# Designing a minibinder against a helix-loop-helix surface of a chorismate mutase domain

The binder covers the end of one target helix, the loop that follows, and the start of the next helix. This surface, which mixes hydrophobic and charged side chains, belongs to a chorismate mutase domain-containing protein from Candidatus Hakubella thermalkaliphila. The binder is a 79-residue minibinder with three helices.

Target sequence: MSEREVKEEIARLRREIDSLDSQIISILNQRAEKVIMLKKLKEKIGLPAYDPLREEEILNNIEKLTSGPLYGNLLKEIYQKILEIMRALEREN

Starting binder: SKERERIRERLSQFSREELQEIRKIYRVYIRRSRKLIKKVESGGGSSSEEERQAYLEQLREQLSEVELNKEVLEEKLAQ

Folding the sequences together gives this model.
Amino acid sequence: MSEREVKEEIARLRREIDSLDSQIISILNQRAEKVIMLKKLKEKIGLPAYDPLREEEILNNIEKLTSGPLYGNLLKEIYQKILEIMRALEREN
Amino acid sequence: SKERERIRERLSQFSREELQEIRKIYRVYIRRSRKLIKKVESGGGSSSEEERQAYLEQLREQLSEVELNKEVLEEKLAQ
Repeated sequence: MSEREVKEEIARLRREIDSLDSQIISILNQRAEKVIMLKKLKEKIGLPAYDPLREEEILNNIEKLTSGPLYGNLLKEIYQKILEIMRALEREN
Repeated sequence: SKERERIRERLSQFSREELQEIRKIYRVYIRRSRKLIKKVESGGGSSSEEERQAYLEQLREQLSEVELNKEVLEEKLAQ
């Protein structure tokens, strides 16, 4: 593989990663919208907004959903941060 | 009490049929909350003892709130 072919392949993969990042951002915003809507419904029926039971279920389920290469503790760390940020959005809205 | 009155006021906006669905939601929450508390009490996880006790306090407080809401809801359904 020539140096030019390697450079072209790097550029192509970088564009694919950029596209994936756009999709991740869109999905995170959609998740945030649902979390805010859910918080409002919980308030109407007297449930606490923070739901550690649900968060434990999510964390247990994500390990089952991945086929890799993102596994185990790395995936869990990402999702723990997502849940933390979503809780912060609930408090602000 | 004043807290019970706030709960009654919140629940007054719902039909009897809606209250029956809310009761199911409370029952599920309470059962799952009790199970989680027992798991954490047995030393599950890697958190420090101080973090574990703070977490338990939060879980127990939230459980108590939902238990009170359910108690008031049951009174309303009994009418």

All structures and effects here are computed by a prediction model, and real binding may differ. Mutations are always in the binder. Each variant is made from, and compared with, the template, meaning the best design so far.

## The target's Ile45 and its Pro52–Leu53 patch

R10A + I25V is predicted to bind more weakly than the starting design. The binder's Arg10 hydrogen bonds to the backbone of target Glu43 and lies along target Lys44, Ile45 and Gly46, while binder Ile25 meets target Ile45 and Leu47. Both replacements are smaller and may leave this area underfilled, but the variant cannot be placed reliably enough to tell.

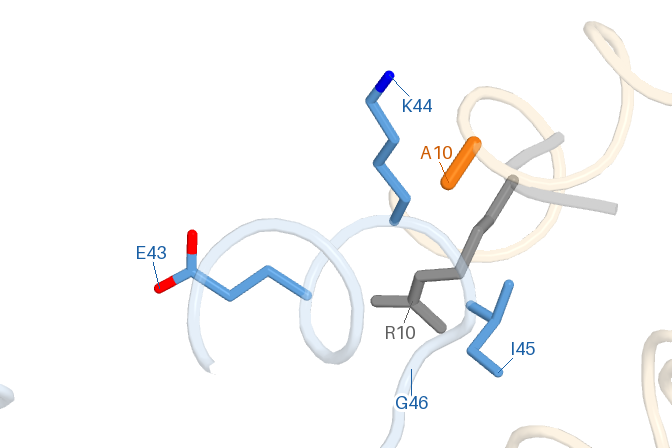
R10A beside target Glu43 to Gly46, with the old side chain in gray, the new one in orange and target residues in blue. The close-ups each come from a single predicted structure, whose polar contacts are dashed; some don't hold up in repeat predictions, and the text doesn't count them.

Weaker binding is also predicted for Q13T + L36S + N69T. Binder Leu36, on helix 2, covers target Pro52 and Leu53, whereas binder Gln13 and Asn69 only graze the target. A small, polar serine is a plausible mismatch for that hydrophobic patch, though the variant's position on the target is uncertain.

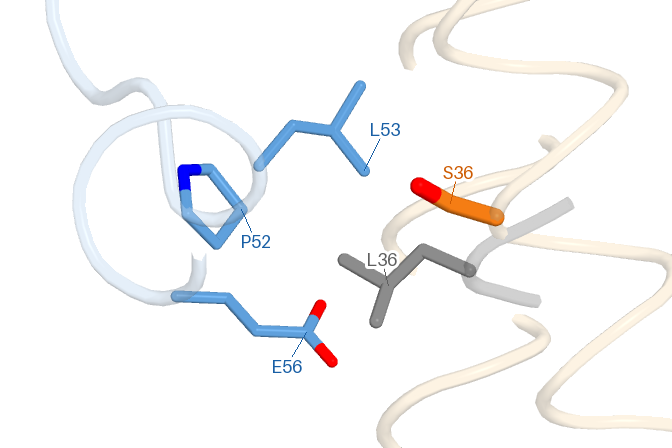
L36S with target Pro52, Leu53 and Glu56.

With I22V + S33L, the model expects weaker binding. Binder Val22 still meets target Ile45 as the isoleucine did, and binder Leu33 brushes target Leu53, where serine had no stable contact. Binder Tyr29 loses target Pro48, but these small shifts give no clear explanation.

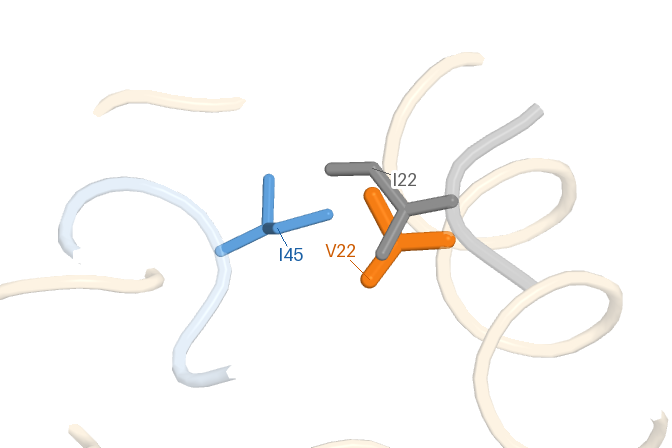
I22V next to target Ile45.

Y29I, on its own, is predicted to bind more weakly. The tyrosine on helix 2 spans target Leu47 and Pro48, but isoleucine reaches only Leu47, and binder Arg10 loses its backbone hydrogen bond. The ring's reach seems to offer something that a shorter hydrophobic group cannot.

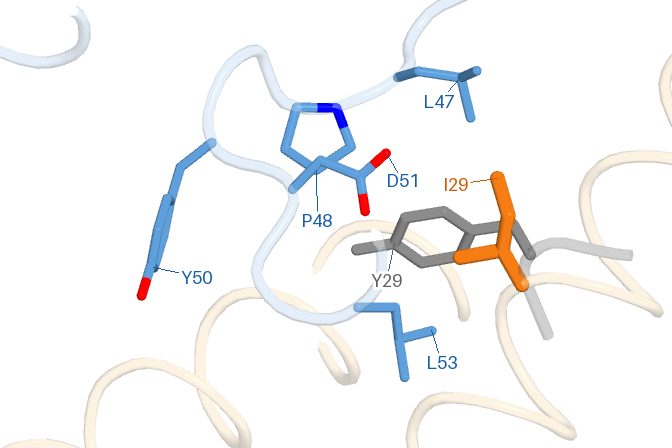
Y29I with target Leu47, Pro48, Tyr50, Asp51 and Leu53.

For L36A + Q58D + N69T, the prediction is much weaker binding. This variant trims the leucine over target Pro52 and Leu53, puts a negative charge in place of the glutamine beside target Tyr50, and swaps an asparagine at the rim. No dependable complex emerges, so lost hydrophobic cover is only one possible cause.

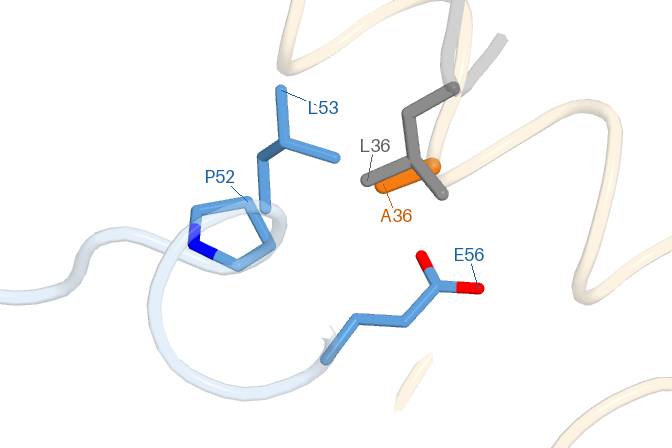
L36A with target Pro52, Leu53 and Glu56.

R10M + L36Y is predicted to bind more tightly and becomes the template. Binder Met10 gives up the arginine's hydrogen bond and wider contacts, keeping only target Ile45. Binder Tyr36 covers target Pro52 and Leu53 with a broader side chain than leucine, and binder Asn69 gains a hydrogen bond to the backbone of target Gly46. Both new side chains suit hydrophobic partners, and either could account for the gain.

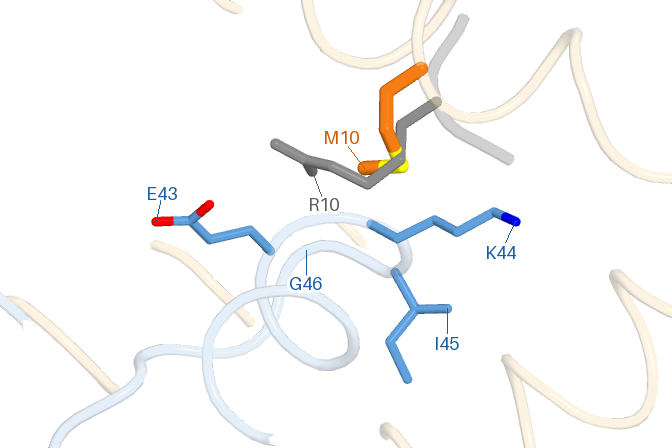
R10M beside target Glu43 to Gly46.

## The acidic edge and the target helix's end

R32W + Q58E is expected to bind far more weakly. In this template, binder Arg32 forms a salt bridge with target Asp51 and leans on target Leu53, and tryptophan keeps only the latter contact. Binder Glu58 skims target Tyr50, as the glutamine did. Removing a positive charge while adding a negative one probably sits badly with this acidic stretch of the target.

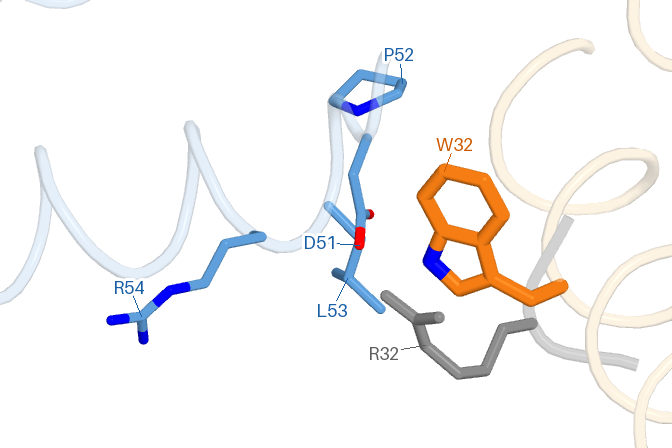
R32W with target Asp51, Pro52, Leu53 and Arg54.

Predicted binding weakens with M10Y + Y36F + K39A. Binder Tyr10 trades methionine's contact with the target Ile45 side chain for hydrogen bonds to the backbone of target Glu43 to Ile45, and binder Phe36 retains target Pro52 and Leu53. However, the salt bridge from binder Lys39 to target Glu56 disappears, and binder Phe14 leaves target Lys44 and Ile45. The new hydrogen bonds apparently do not repay those losses.

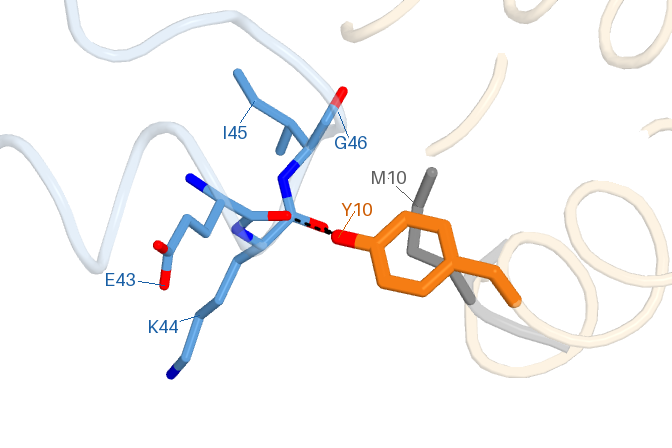
M10Y beside target Glu43 to Gly46.

M10R + Q13S + Q62M leaves predicted binding about the same, so the template stays. The restored arginine recovers its original contacts, and binder Met62 extends from target Pro48 to Tyr50 and Pro52. In exchange, binder Ser13 lacks the glutamine's contact with target Lys44, and binder Asn69 loses its hydrogen bond. Gains and losses may cancel, but methionine does not look essential at position 10.

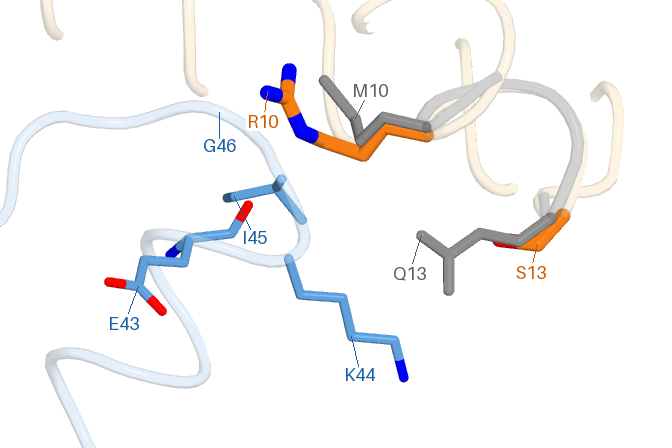
M10R and Q13S beside target Glu43 to Gly46.

Y26I + R32W is predicted to bind much more weakly. Binder Tyr26 hydrogen bonds to the backbone of target Ile45 and nestles against target Ile45 and Leu47. Isoleucine has no hydroxyl for that bond, and tryptophan cannot replace the salt bridge from binder Arg32 to target Asp51. The modelled arrangement is too uncertain to say which matters more.

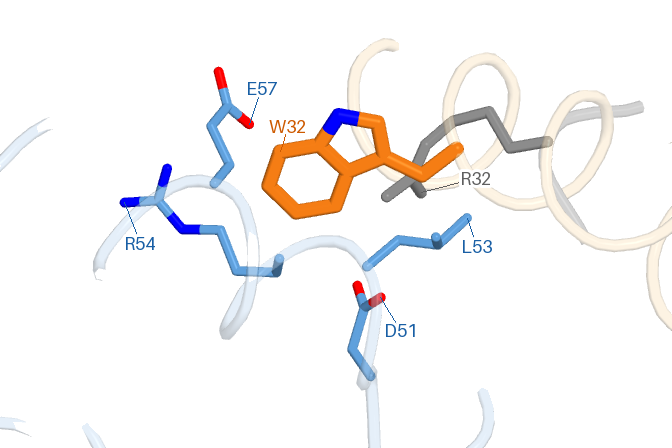
R32W with target Asp51, Leu53, Arg54 and Glu57.

## Helix 3 and the target loop

R32K + Y55L + Q62F is predicted to bind more tightly and is carried forward as the template. Where binder Gln62 met only target Pro48, phenylalanine also reaches target Asp51 and Pro52. Binder Lys32 keeps target Leu53 without the salt bridge, and position 55 exchanges a hydrogen bond to target Tyr50 for contact with target Glu56.

Elsewhere, binder Tyr36 gains contact with target Glu56 and a hydrogen bond to target Asn60, while binder Phe14 and Tyr29 lose contacts. Aromatic rings often fit well against prolines, which makes Phe62 a plausible contributor, but the three mutations are not separated.

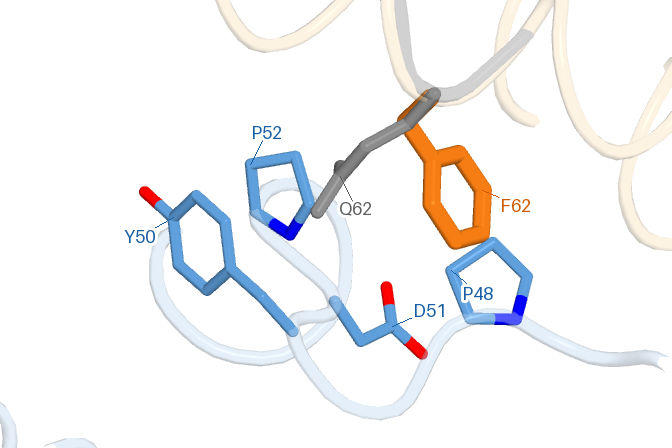
Q62F with target Pro48, Tyr50, Asp51 and Pro52, the old binder superimposed on the new pose.

K76I makes no appreciable difference to predicted binding and is not kept. Neither side chain at this far end of helix 3 stays in contact with the target. Binder Met10 loses a contact with target Lys44, apparently at little cost.

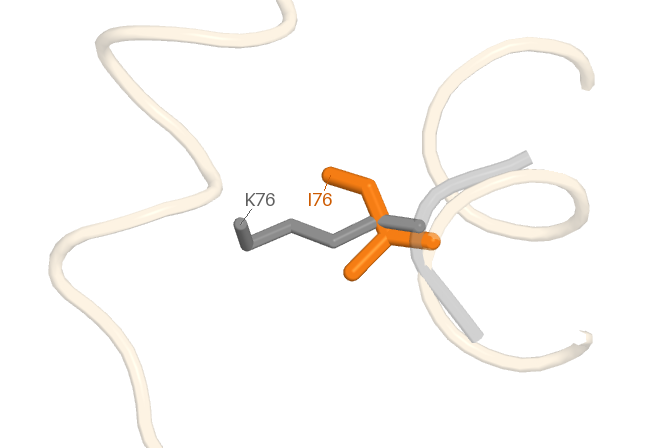
K76I, with no target residue near enough to be drawn.

The model expects Y26G + L59W to bind far more weakly. Glycine removes the ring and hydroxyl that engage target Ile45 and Leu47, and it tends to destabilize helices. Tryptophan adds bulk where binder Leu59 rests against target Pro52 and Leu53. With no trustworthy placement of the variant, both remain suspects.

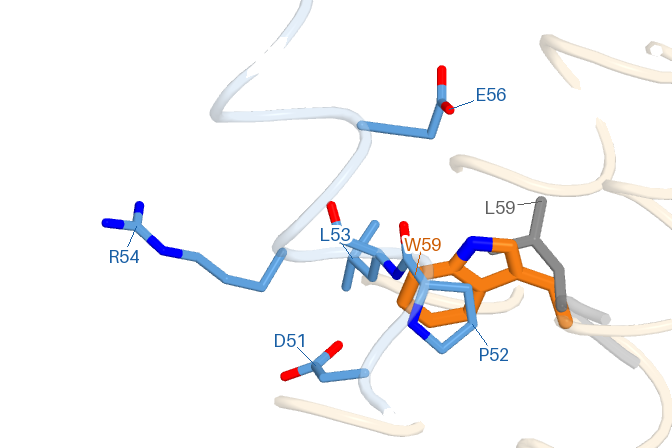
L59W with target Asp51 to Arg54 and Glu56, the variant superimposed on the earlier design's pose.

M10D + F14Q + L59W likewise gives much weaker predicted binding. Methionine lay along target Lys44 to Gly46, but aspartate only skims target Glu43 and Lys44. Binder Gln14 replaces a glancing contact with a hydrogen bond to the backbone of target Lys44, and binder Trp59 keeps the leucine's partners. Binder Ile25 loses target Ile45, and binder Tyr36 loses its hydrogen bond to target Asn60. Uncovering target Ile45 may contribute, as may the tryptophan's bulk.

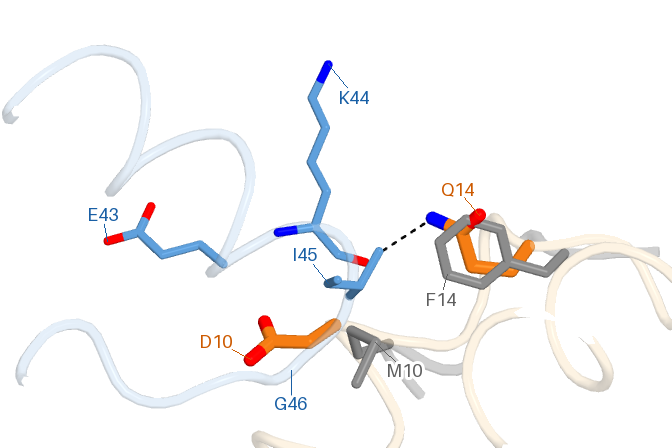
M10D and F14Q beside target Glu43 to Gly46.

## Helix 2 and the target's Ile45 and Leu53

Y26W alone is predicted to bind much more weakly. Tryptophan preserves the backbone hydrogen bond and the contact with target Leu47, but lies against target Gly46 instead of Ile45. Binder Lys32, Gln58 and Val66 also lose contacts, which suggests that the larger ring disturbs how the whole binder sits. Together with the isoleucine and glycine variants, this points to a site that needs tyrosine's particular shape.

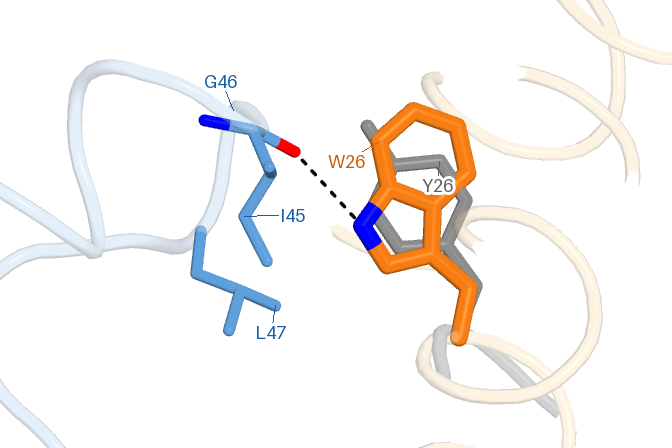
Y26W with target Ile45, Gly46 and Leu47.

For M10Y + L55Y + Q58W, far weaker binding is expected. Aromatic rings replace the methionine along target Lys44 to Gly46, the leucine beside target Glu56, and the glutamine that now hydrogen bonds to target Tyr50 and touches Pro52. Crowding is conceivable, but the complex is too poorly defined to show it.

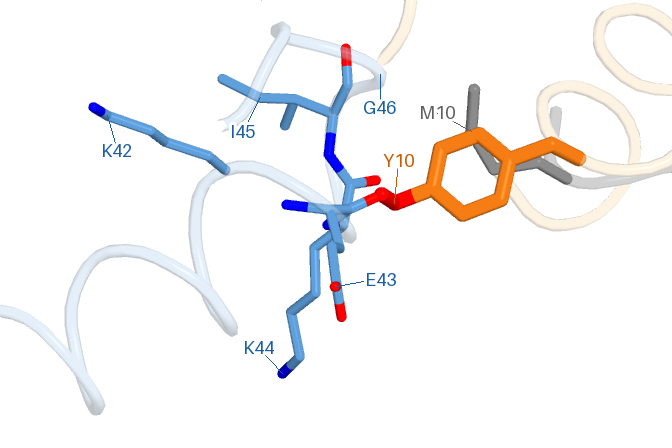
M10Y beside target Lys42 to Gly46.

S33N is predicted to bind more tightly and becomes the template. Serine hardly reached target Leu53, while the somewhat longer asparagine settles against it. Binder Lys32 gains a salt bridge with target Glu57, and binder Phe62 adds target Tyr50. This mutation is isolated, so the gain is its own, perhaps through a better seating of its neighbors. Size alone may not suffice, since leucine here only brushed target Leu53 in an earlier setting.

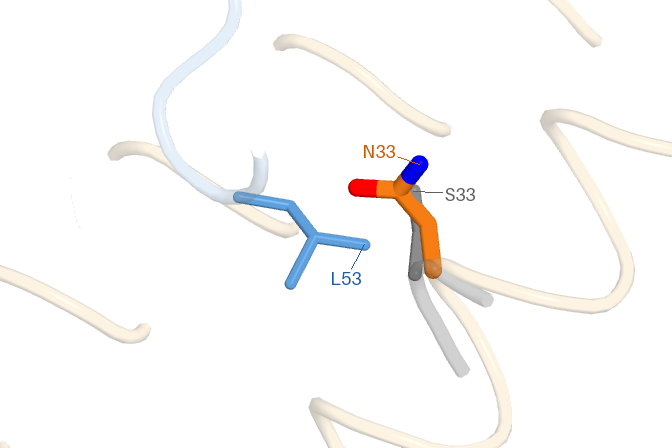
S33N next to target Leu53.

## The target loop from Gly46 to Pro52

F62I + N69L is predicted to bind more weakly. Binder Phe62 spans target Pro48, Tyr50, Asp51 and Pro52, of which isoleucine retains only Pro52. Binder Leu69 touches target Gly46 and Leu47 but cannot make asparagine's backbone hydrogen bond. The salt bridge to target Glu57 goes too, along with the contacts of binder Asn33 and Leu55. Hydrophobicity alone seems a poor substitute for a broad ring and a hydrogen bond.

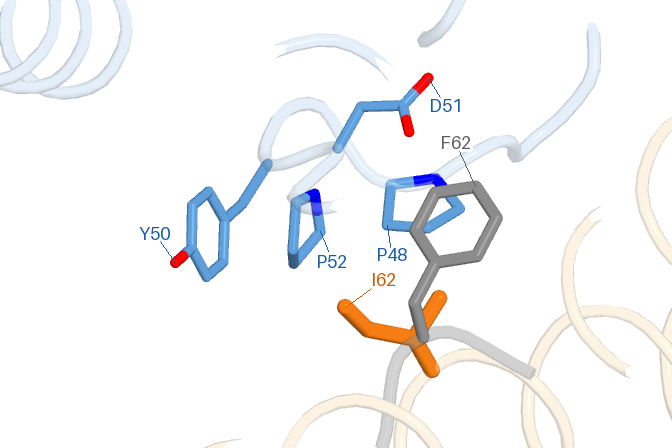
F62I with target Pro48, Tyr50, Asp51 and Pro52.

With I25V + F62E, predicted binding falls sharply. Binder position 25 shifts from target Ile45 to Leu47, and binder Glu62 holds only target Pro48. The salt bridge to target Glu57 and the contacts of binder Asn33 and Leu55 vanish, despite some gains by binder Phe14, Tyr29 and Tyr36. A carboxylate is probably ill suited to a proline-rich patch beside target Asp51, though the valine may share the cost.

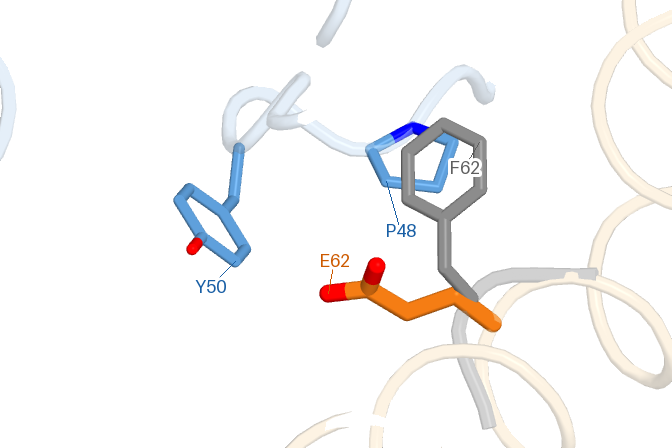
F62E with target Pro48 and Tyr50, the old binder superimposed on the new pose.

## The whole interface

The best design carries R10M + R32K + S33N + L36Y + Y55L + Q62F. It is predicted to bind much more tightly than the start, and its interface is modelled with confidence.

Final binder: SKERERIREMLSQFSREELQEIRKIYRVYIRKNRKYIKKVESGGGSSSEEERQALLEQLREFLSEVELNKEVLEEKLAQ

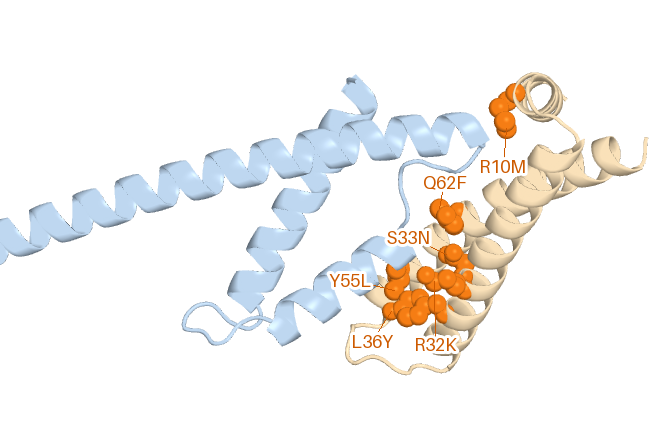
The final complex, with the target in pale blue, the binder in pale orange and side chains that differ from the start as orange spheres.

Around target Ile45 and Leu47, the predictions favor hydrophobic cover from binder Met10, Ile22, Ile25, Tyr29 and Val66, with binder Tyr26 and Asn69 hydrogen bonding to the target backbone. The two tyrosines have the most direct support, since a single replacement of either weakens predicted binding. Arginine also appears tolerable at position 10.

Across target Pro48 to Pro52, they favor a broad aromatic ring at binder position 62, flanked by neutral Gln58 and Leu59. Around target Leu53, they favor the compact, polar Asn33 and a large side chain such as Tyr36 on the binder. A positive residue at binder position 32 can pair with target Asp51 or Glu57.

The predictions argue against shrinking binder positions 29, 36 or 62, placing acids at 10, 58 or 62, and putting tryptophan at 26, 32, 58 or 59. Apart from the results at 26 and 29, these warnings come from combined mutations and are less certain.